# Shaping a minibinder for a Bacillota nucleotidyltransferase domain

This site poses a problem of mixed chemistry. Hydrophobic side chains, which favor burial, lie beside acidic ones, which are costly to take out of water unless they find a polar partner. A binder has to accommodate both on one small surface.

The target is a polymerase beta nucleotidyltransferase domain-containing protein from Bacillota, and the binder is a helical miniprotein of 88 residues. All structures and effects here come from computing and comparing predicted complexes, and none is measured.

Target sequence: MEQAIISINEIKTKLFPIFENAPVYRAILFGSYAKGNPTNISDIDILIDSKGELLNIDFYGVLEDITTQLGKCVDLFEITELKNNSAMQSVIEQEGIVLYDRQR

Starting binder: NNNNKIYTQEEIATKLIYFLRYLLRLAKRKPKKLSKEEVQFAKDMLRELESGELKITQEEFKQVKDLGAEEMLKMLMEVYKEAKKRNQ

Computed backbone of the complex, before any changes:
Amino acid sequence: MEQAIISINEIKTKLFPIFENAPVYRAILFGSYAKGNPTNISDIDILIDSKGELLNIDFYGVLEDITTQLGKCVDLFEITELKNNSAMQSVIEQEGIVLYDRQR
Amino acid sequence: NNNNKIYTQEEIATKLIYFLRYLLRLAKRKPKKLSKEEVQFAKDMLRELESGELKITQEEFKQVKDLGAEEMLKMLMEVYKEAKKRNQ
């Protein structure tokens, strides 16, 4: 029934409590959702900056929480995974939308 | 001082279940990322953790929790073999 494309504001609202309760300092949406051309089968691409605190086994807990909350396929990246991926870095710099920033 | 933390069995099982679910989703999206053996391992271990039949010790969990995904998978396969011997 519900294969509707989720809005960016809904993503922000739904994910806020997850980010608040995890060592996430900033989260950036990129990819088709950030460009404004997602389909109902598009992955939701999210980069997080955890300052090295959300690593290894605990990363998958946050991924599970996000995936469950959104009901969509999520590609989650921690900022250190972008080392040596200049194409993805450029996309994020040009088109990224801030979902969460603890500096508020 | 995360090396001194004591994890409950529920915490250990939950954290490993989340990683195993990630692996199975990865295999569905990118079928060549995991071998048939690795996929079967993930399915079996996931089922046994969800049922409560499999117990993973503090020491075993601490061997895997700080590894990257590829190393975590390889170590967890070895841990699973040892845990199966213990539980017979």

At the start, the binder's first helix lies against a target helix. Binder residues Tyr18, Phe19 and Tyr22 gather around target Tyr60, while binder Lys15, Arg21, Arg25 and Arg29 pair with target carboxylates. The binder's third and fourth helices and the loop between them meet target Asn56 and Ile57. Each design is made from the best one so far, called the template, and compared with it.

## Design 1: K15M/R29N

The likely effect of K15M/R29N is that binding gets much weaker. In the template, binder Lys15 and Arg29 form salt bridges with target Asp58 and Asp75, respectively, from widely separated points on the first helix. Methionine and asparagine are neutral and cannot replace those charge pairs. The variant has no reliable predicted placement on the target, and either mutation could be responsible.

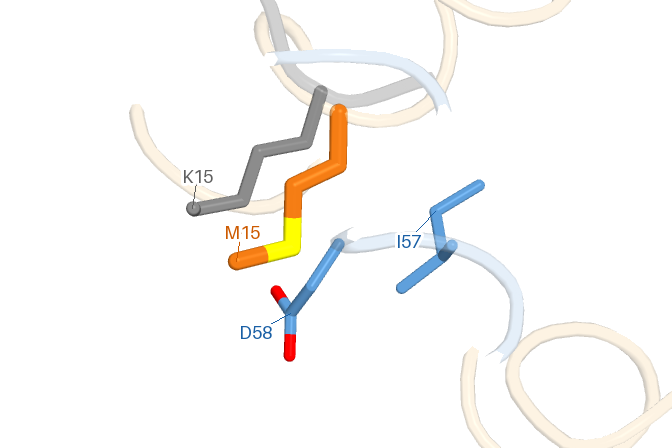
K15M is shown with the old side chain in gray, the new one in orange, and target Ile57 and Asp58 in blue. These views use one predicted model apiece and draw its polar contacts as dashes; some don't hold up in repeat predictions, and the text doesn't count them.

## Design 2: Y18E/K65A

Predicted binding strength for Y18E/K65A is lower than for the template. Binder Tyr18 rests against target Tyr60, Gly61 and Glu64. Glutamate loses the Tyr60 contact and brings a negative charge near target Asp65, which probably repels it. In the binder's third helix, Ala65 keeps the backbone hydrogen bond to target Ile57 but gives up lysine's packing there. New contacts along the first helix do not make up the difference.

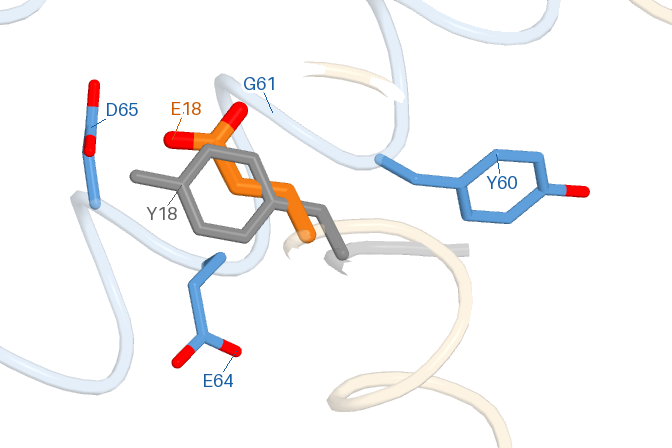
Y18E is shown with target Tyr60, Gly61, Glu64 and Asp65.

## Design 3: K15I/Y18M

With K15I/Y18M, the binder is expected to bind far less readily. Isoleucine removes the charge that binder Lys15 offers target Asp58, and methionine replaces the ring that binder Tyr18 lays on the target helix. No dependable complex emerges, so the new contacts are unknown. Losing the Asp58 salt bridge is a plausible cause shared with design 1.

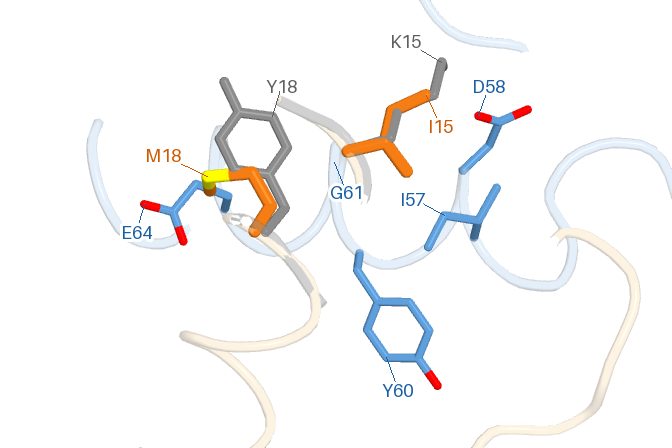
K15I/Y18M is laid onto the template's pose beside target Ile57, Asp58, Tyr60, Gly61 and Glu64.

## Design 4: L16K/R25L

What L16K/R25L does to modelled binding is reduce it sharply. Binder Leu16 only grazes target Ile57, while binder Arg25 forms a salt bridge with target Glu64. Leucine cannot sustain that bridge, and lysine at position 16 may put a charge in hydrophobic surroundings. Both explanations are inferences, because the variant cannot be placed with confidence.

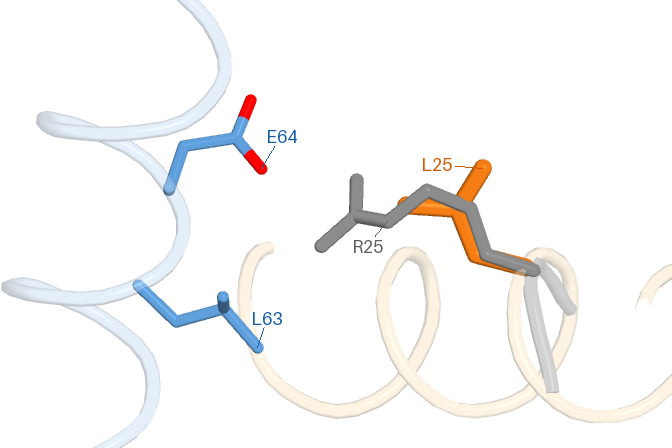
R25L is shown with target Leu63 and Glu64.

## Design 5: Y18E/A69P

Y18E/A69P is predicted to weaken binding. Binder Glu18 again loses target Tyr60 and sits close to target Asp65. In the fourth helix, binder Pro69 settles against target Tyr60, which alanine hardly reaches. Binder Arg25 gains a hydrogen bond to target Thr68, but binder Arg21 loses its salt bridge to target Glu64. Both designs with Glu18 fall behind, which suggests that an acid suits this position poorly.

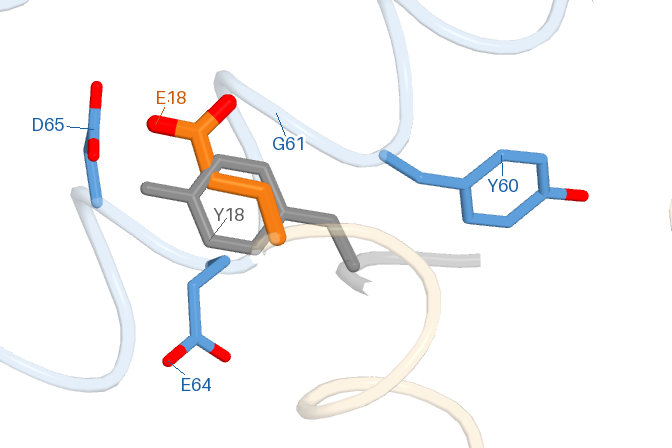
Y18E appears beside target Tyr60, Gly61, Glu64 and Asp65.

## Design 6: R21N/L67Y

Computed binding for R21N/L67Y is weaker than for the template. Binder Asn21 still reaches target Glu64, but through a neutral hydrogen bond in place of arginine's salt bridge. In the binder's loop, Tyr67 makes as little contact with target Asn56 as leucine does. The bridge from binder Arg29 to target Asp75 also disappears, so lost charge pairing may outweigh the contacts gained elsewhere.

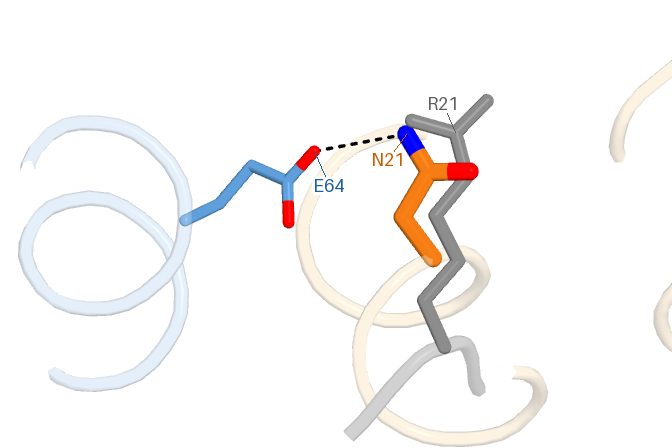
R21N is shown with target Glu64.

## Design 7: K15T/F61Y

Carrying K15T/F61Y, the binder is predicted to engage the target much less readily, and it finds no convincing pose. Threonine is short and uncharged, a poor substitute for binder Lys15 opposite target Asp58. Tyrosine adds a hydroxyl to binder Phe61, a third-helix residue that presses on target Ile57. Every replacement of Lys15 has accompanied a large predicted loss, though always with a second mutation.

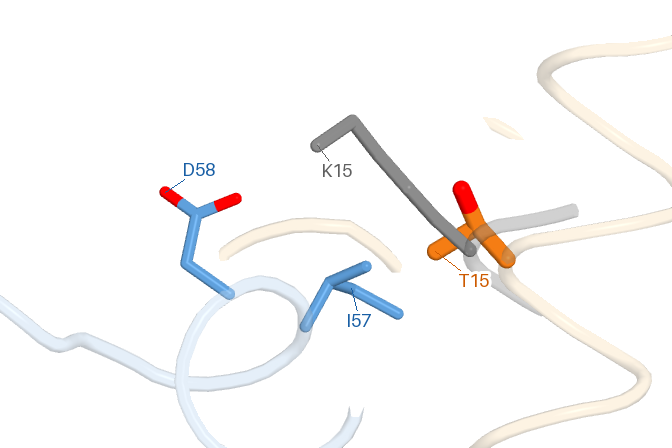
K15T is shown with target Ile57 and Asp58.

## Design 8: F61A/K65L

Relative to the template, F61A/K65L greatly reduces predicted binding. Binder Phe61 and Lys65 both lie against target Ile57. Alanine removes most of the first side chain, and leucine makes the second branched and uncharged. Together they may disrupt the surface that receives Ile57, but the modelled complex is too uncertain to show it.

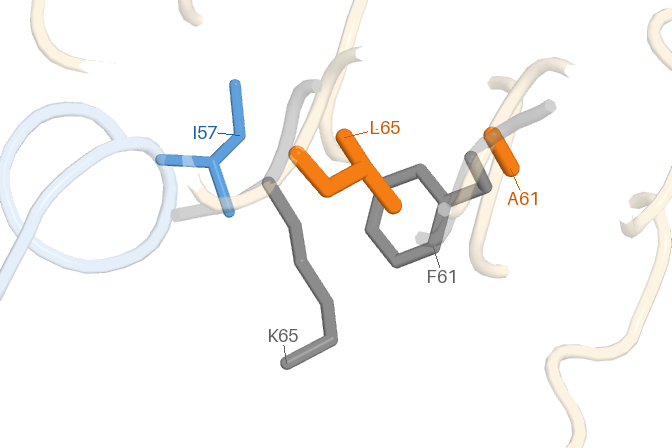
F61A/K65L is shown with target Ile57.

## Design 9: Y22L/F61Y

The expected effect of Y22L/F61Y is much weaker binding, again without a trustworthy pose. In the template, binder Tyr22 touches target Tyr60 and Leu63, and leucine changes the shape offered to them. F61Y recurs from design 7, so its hydroxyl may be unwelcome near target Ile57. That possibility also makes it harder to blame the earlier loss on K15T.

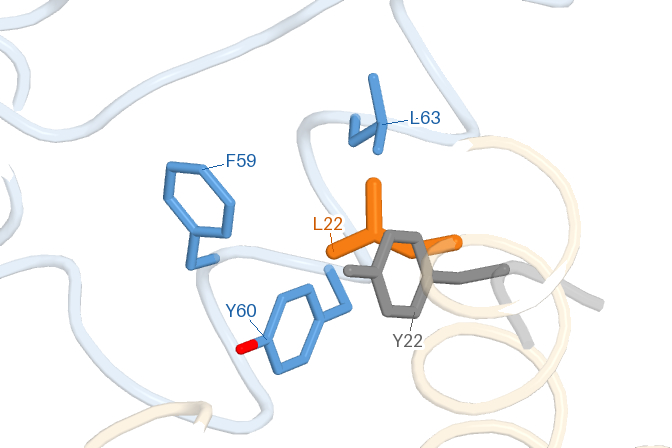
Y22L is shown with target Phe59, Tyr60 and Leu63.

## Design 10: Y22A/D66N

Predicted binding strength for Y22A/D66N is higher than for the template. Binder Ala22 keeps contact with target Tyr60 while letting go of Leu63, and binder Arg25 now packs against target Thr67. In the loop, binder Asn66 preserves the backbone hydrogen bond to target Asn56.

A small residue at position 22 may let the helix settle better, and removing the loop's negative charge may ease the approach to an acidic target. The two effects cannot be separated here. This design becomes the template.

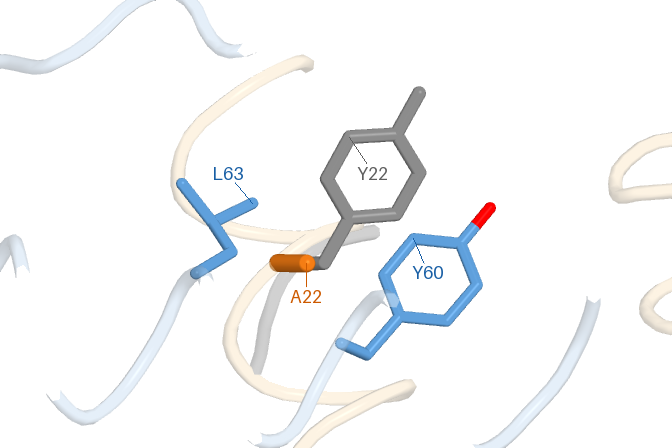
Y22A is shown with target Tyr60 and Leu63.

## Design 11: S51T/A69P

With S51T/A69P, the binder is expected to bind about as before. Binder position 51, in the second helix, has no persistent target contact as either serine or threonine. Binder Pro69 only brushes target Tyr60 this time, much like alanine. The interface changes little, and neither mutation is carried forward.

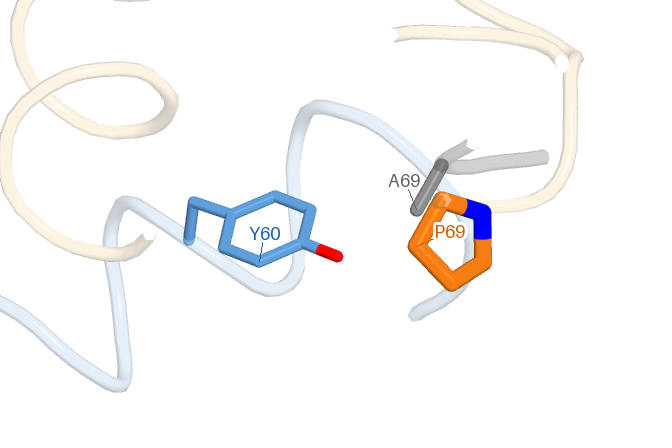
A69P is shown with target Tyr60.

## Design 12: K65I/N66D

What K65I/N66D does to computed binding is reduce it severely. Binder position 65 loses its packing and backbone hydrogen bond with target Ile57, and binder position 66 loses its backbone hydrogen bond to target Asn56. Aspartate makes that bond in the starting binder, so suspicion falls partly on isoleucine, whose branch near the main chain may shift this segment. The restored negative charge could add to the cost.

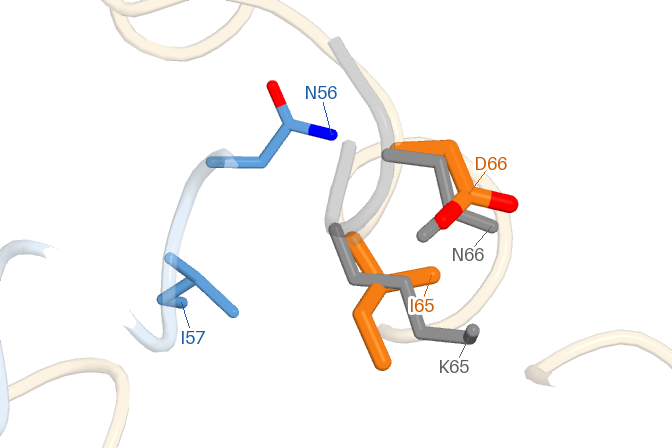
K65I/N66D is shown with target Asn56 and Ile57.

## Design 13: Y18V/F61S

Y18V/F61S is predicted to make binding far weaker. Valine has less reach than binder Tyr18 across target Tyr60, Gly61 and Glu64, and serine puts a small polar group where binder Phe61 covers target Ile57. Shrinking both may leave too little complementary surface, although there is no reliable pose to confirm this.

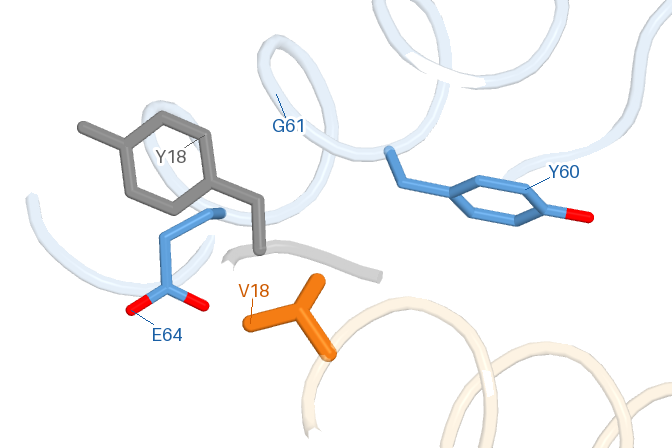
Y18V is shown with target Tyr60, Gly61 and Glu64.

## Design 14: F19I/L67G

Modelled binding for F19I/L67G falls far below that of the template, and the binder's placement becomes uncertain. Binder Phe19 spans target Ile57 and Tyr60, which the smaller isoleucine may fail to do. Binder Leu67 has little contact with the target, but glycine could loosen the loop that meets target Asn56.

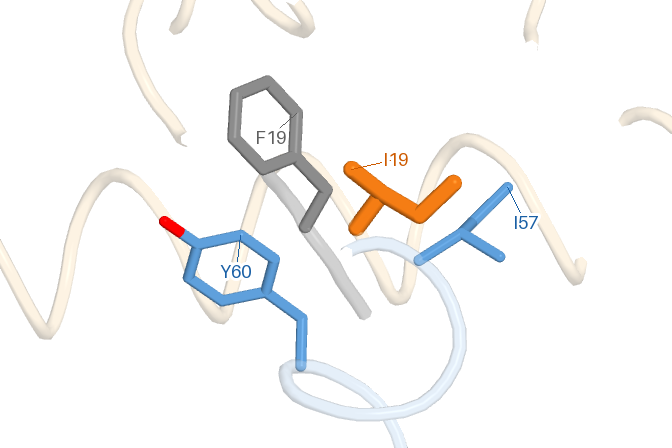
F19I is shown with target Ile57 and Tyr60.

## Design 15: Y18K/K65E

Given Y18K/K65E, the binder is predicted to bind more readily. Binder Lys18 gives up target Tyr60 but keeps contact with Gly61 and Glu64 and forms a salt bridge with target Asp65. Lysine thus complements the same carboxylate that glutamate appears to repel in designs 2 and 5.

Binder Glu65 retains the backbone hydrogen bond to target Ile57 and leans on target Leu55. Next to it, binder Asn66 and Leu67 gain hydrogen bonds with target Asn56, although binder Arg21 loses its bridge to target Glu64. Either the new charge pair or the better-attached loop could explain the gain. Both mutations enter the template.

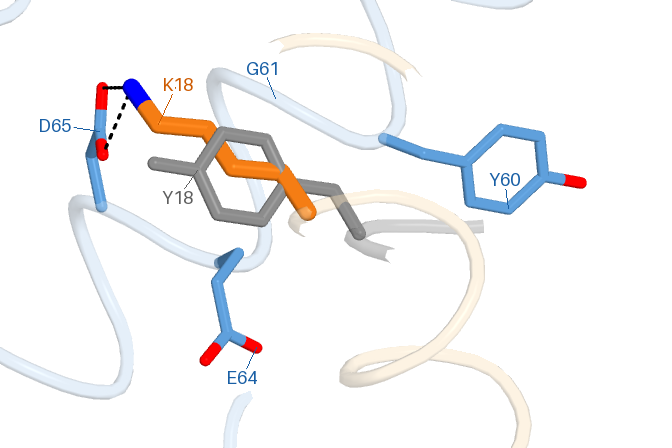
Y18K is shown with target Tyr60, Gly61, Glu64 and Asp65.

## Design 16: F61I/Y80R

Relative to the template, F61I/Y80R improves predicted binding. Binder Ile61 has less contact with target Ile57 than phenylalanine does, but binder Lys15 and Leu16 now close in on that residue. Isoleucine may make room for them while keeping a substantial, wholly nonpolar side chain, unlike alanine, serine or tyrosine. Binder position 80, in the fourth helix, has no lasting target contact before or after, so contacts do not explain any contribution it makes. This design becomes the template.

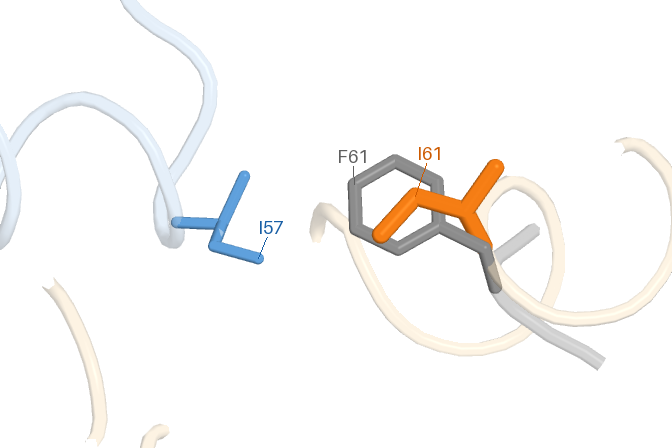
F61I is shown with target Ile57.

## Design 17: N66D/M72R

The computed effect of N66D/M72R is that binding gets much weaker. Binder Asp66 keeps its backbone hydrogen bond to target Asn56, but loses the contact with target Leu55 and the side-chain bond to the Asn56 backbone. Aspartate lacks asparagine's amide donor, which could account for that missing bond.

In the fourth helix, binder Arg72 hydrogen-bonds to target Asn56 but brings a charge against target Ile57, where methionine offers nonpolar packing. Binder Lys15 and Leu16 also lose their hold on Ile57. The template stays unchanged.

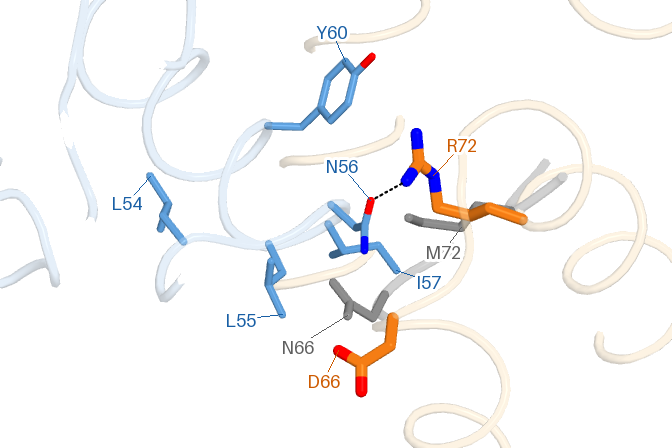
N66D/M72R is shown with target Leu54, Leu55, Asn56, Ile57 and Tyr60.

## The final design and what the target favors

The best design is design 16, which carries Y18K/Y22A/F61I/K65E/D66N/Y80R. Its predicted binding is far better than that of the starting binder, and its interface is modelled with confidence.

Final binder: NNNNKIYTQEEIATKLIKFLRALLRLAKRKPKKLSKEEVQFAKDMLRELESGELKITQEEIKQVENLGAEEMLKMLMEVRKEAKKRNQ

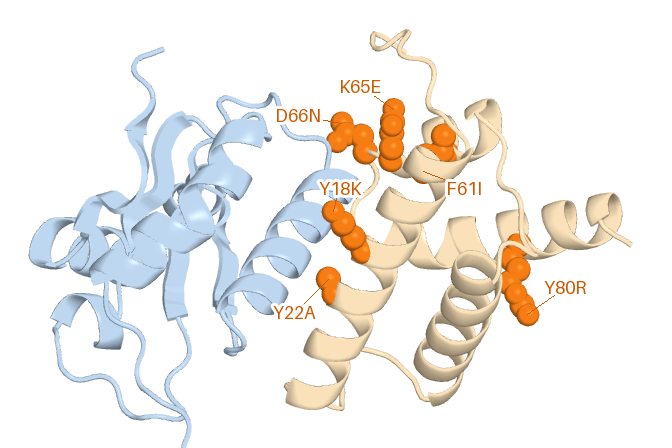
The final complex is shown with the target in pale blue, the binder in pale orange, and side chains that differ from the start as orange spheres.

The predictions favor long, positively charged side chains along the binder's first helix. In the final complex, binder Lys15 pairs with target Asp58, Lys18 with target Asp65, Arg25 with target Glu64, and Arg29 with target Asp43 and Asp75.

They also favor well-fitted nonpolar packing, which need not be bulky. Binder Phe19, Ala22 and Ala69 meet target Tyr60, while binder Leu16 and Met72 cover target Ile57, with Ile61 close by. Binder residues 65 to 67 fasten onto target Asn56 and Ile57 through backbone hydrogen bonds, and the best combination tried has glutamate at 65 and asparagine at 66.

Because all mutations come in pairs, advice on any single position remains an inference. Within that limit, the predictions favor keeping the first helix's positive charges and Phe19, and avoiding acids at binder positions 18 and 66, tiny or hydroxyl-bearing residues at 61, branched hydrophobic residues at 65, glycine at 67 and arginine at 72.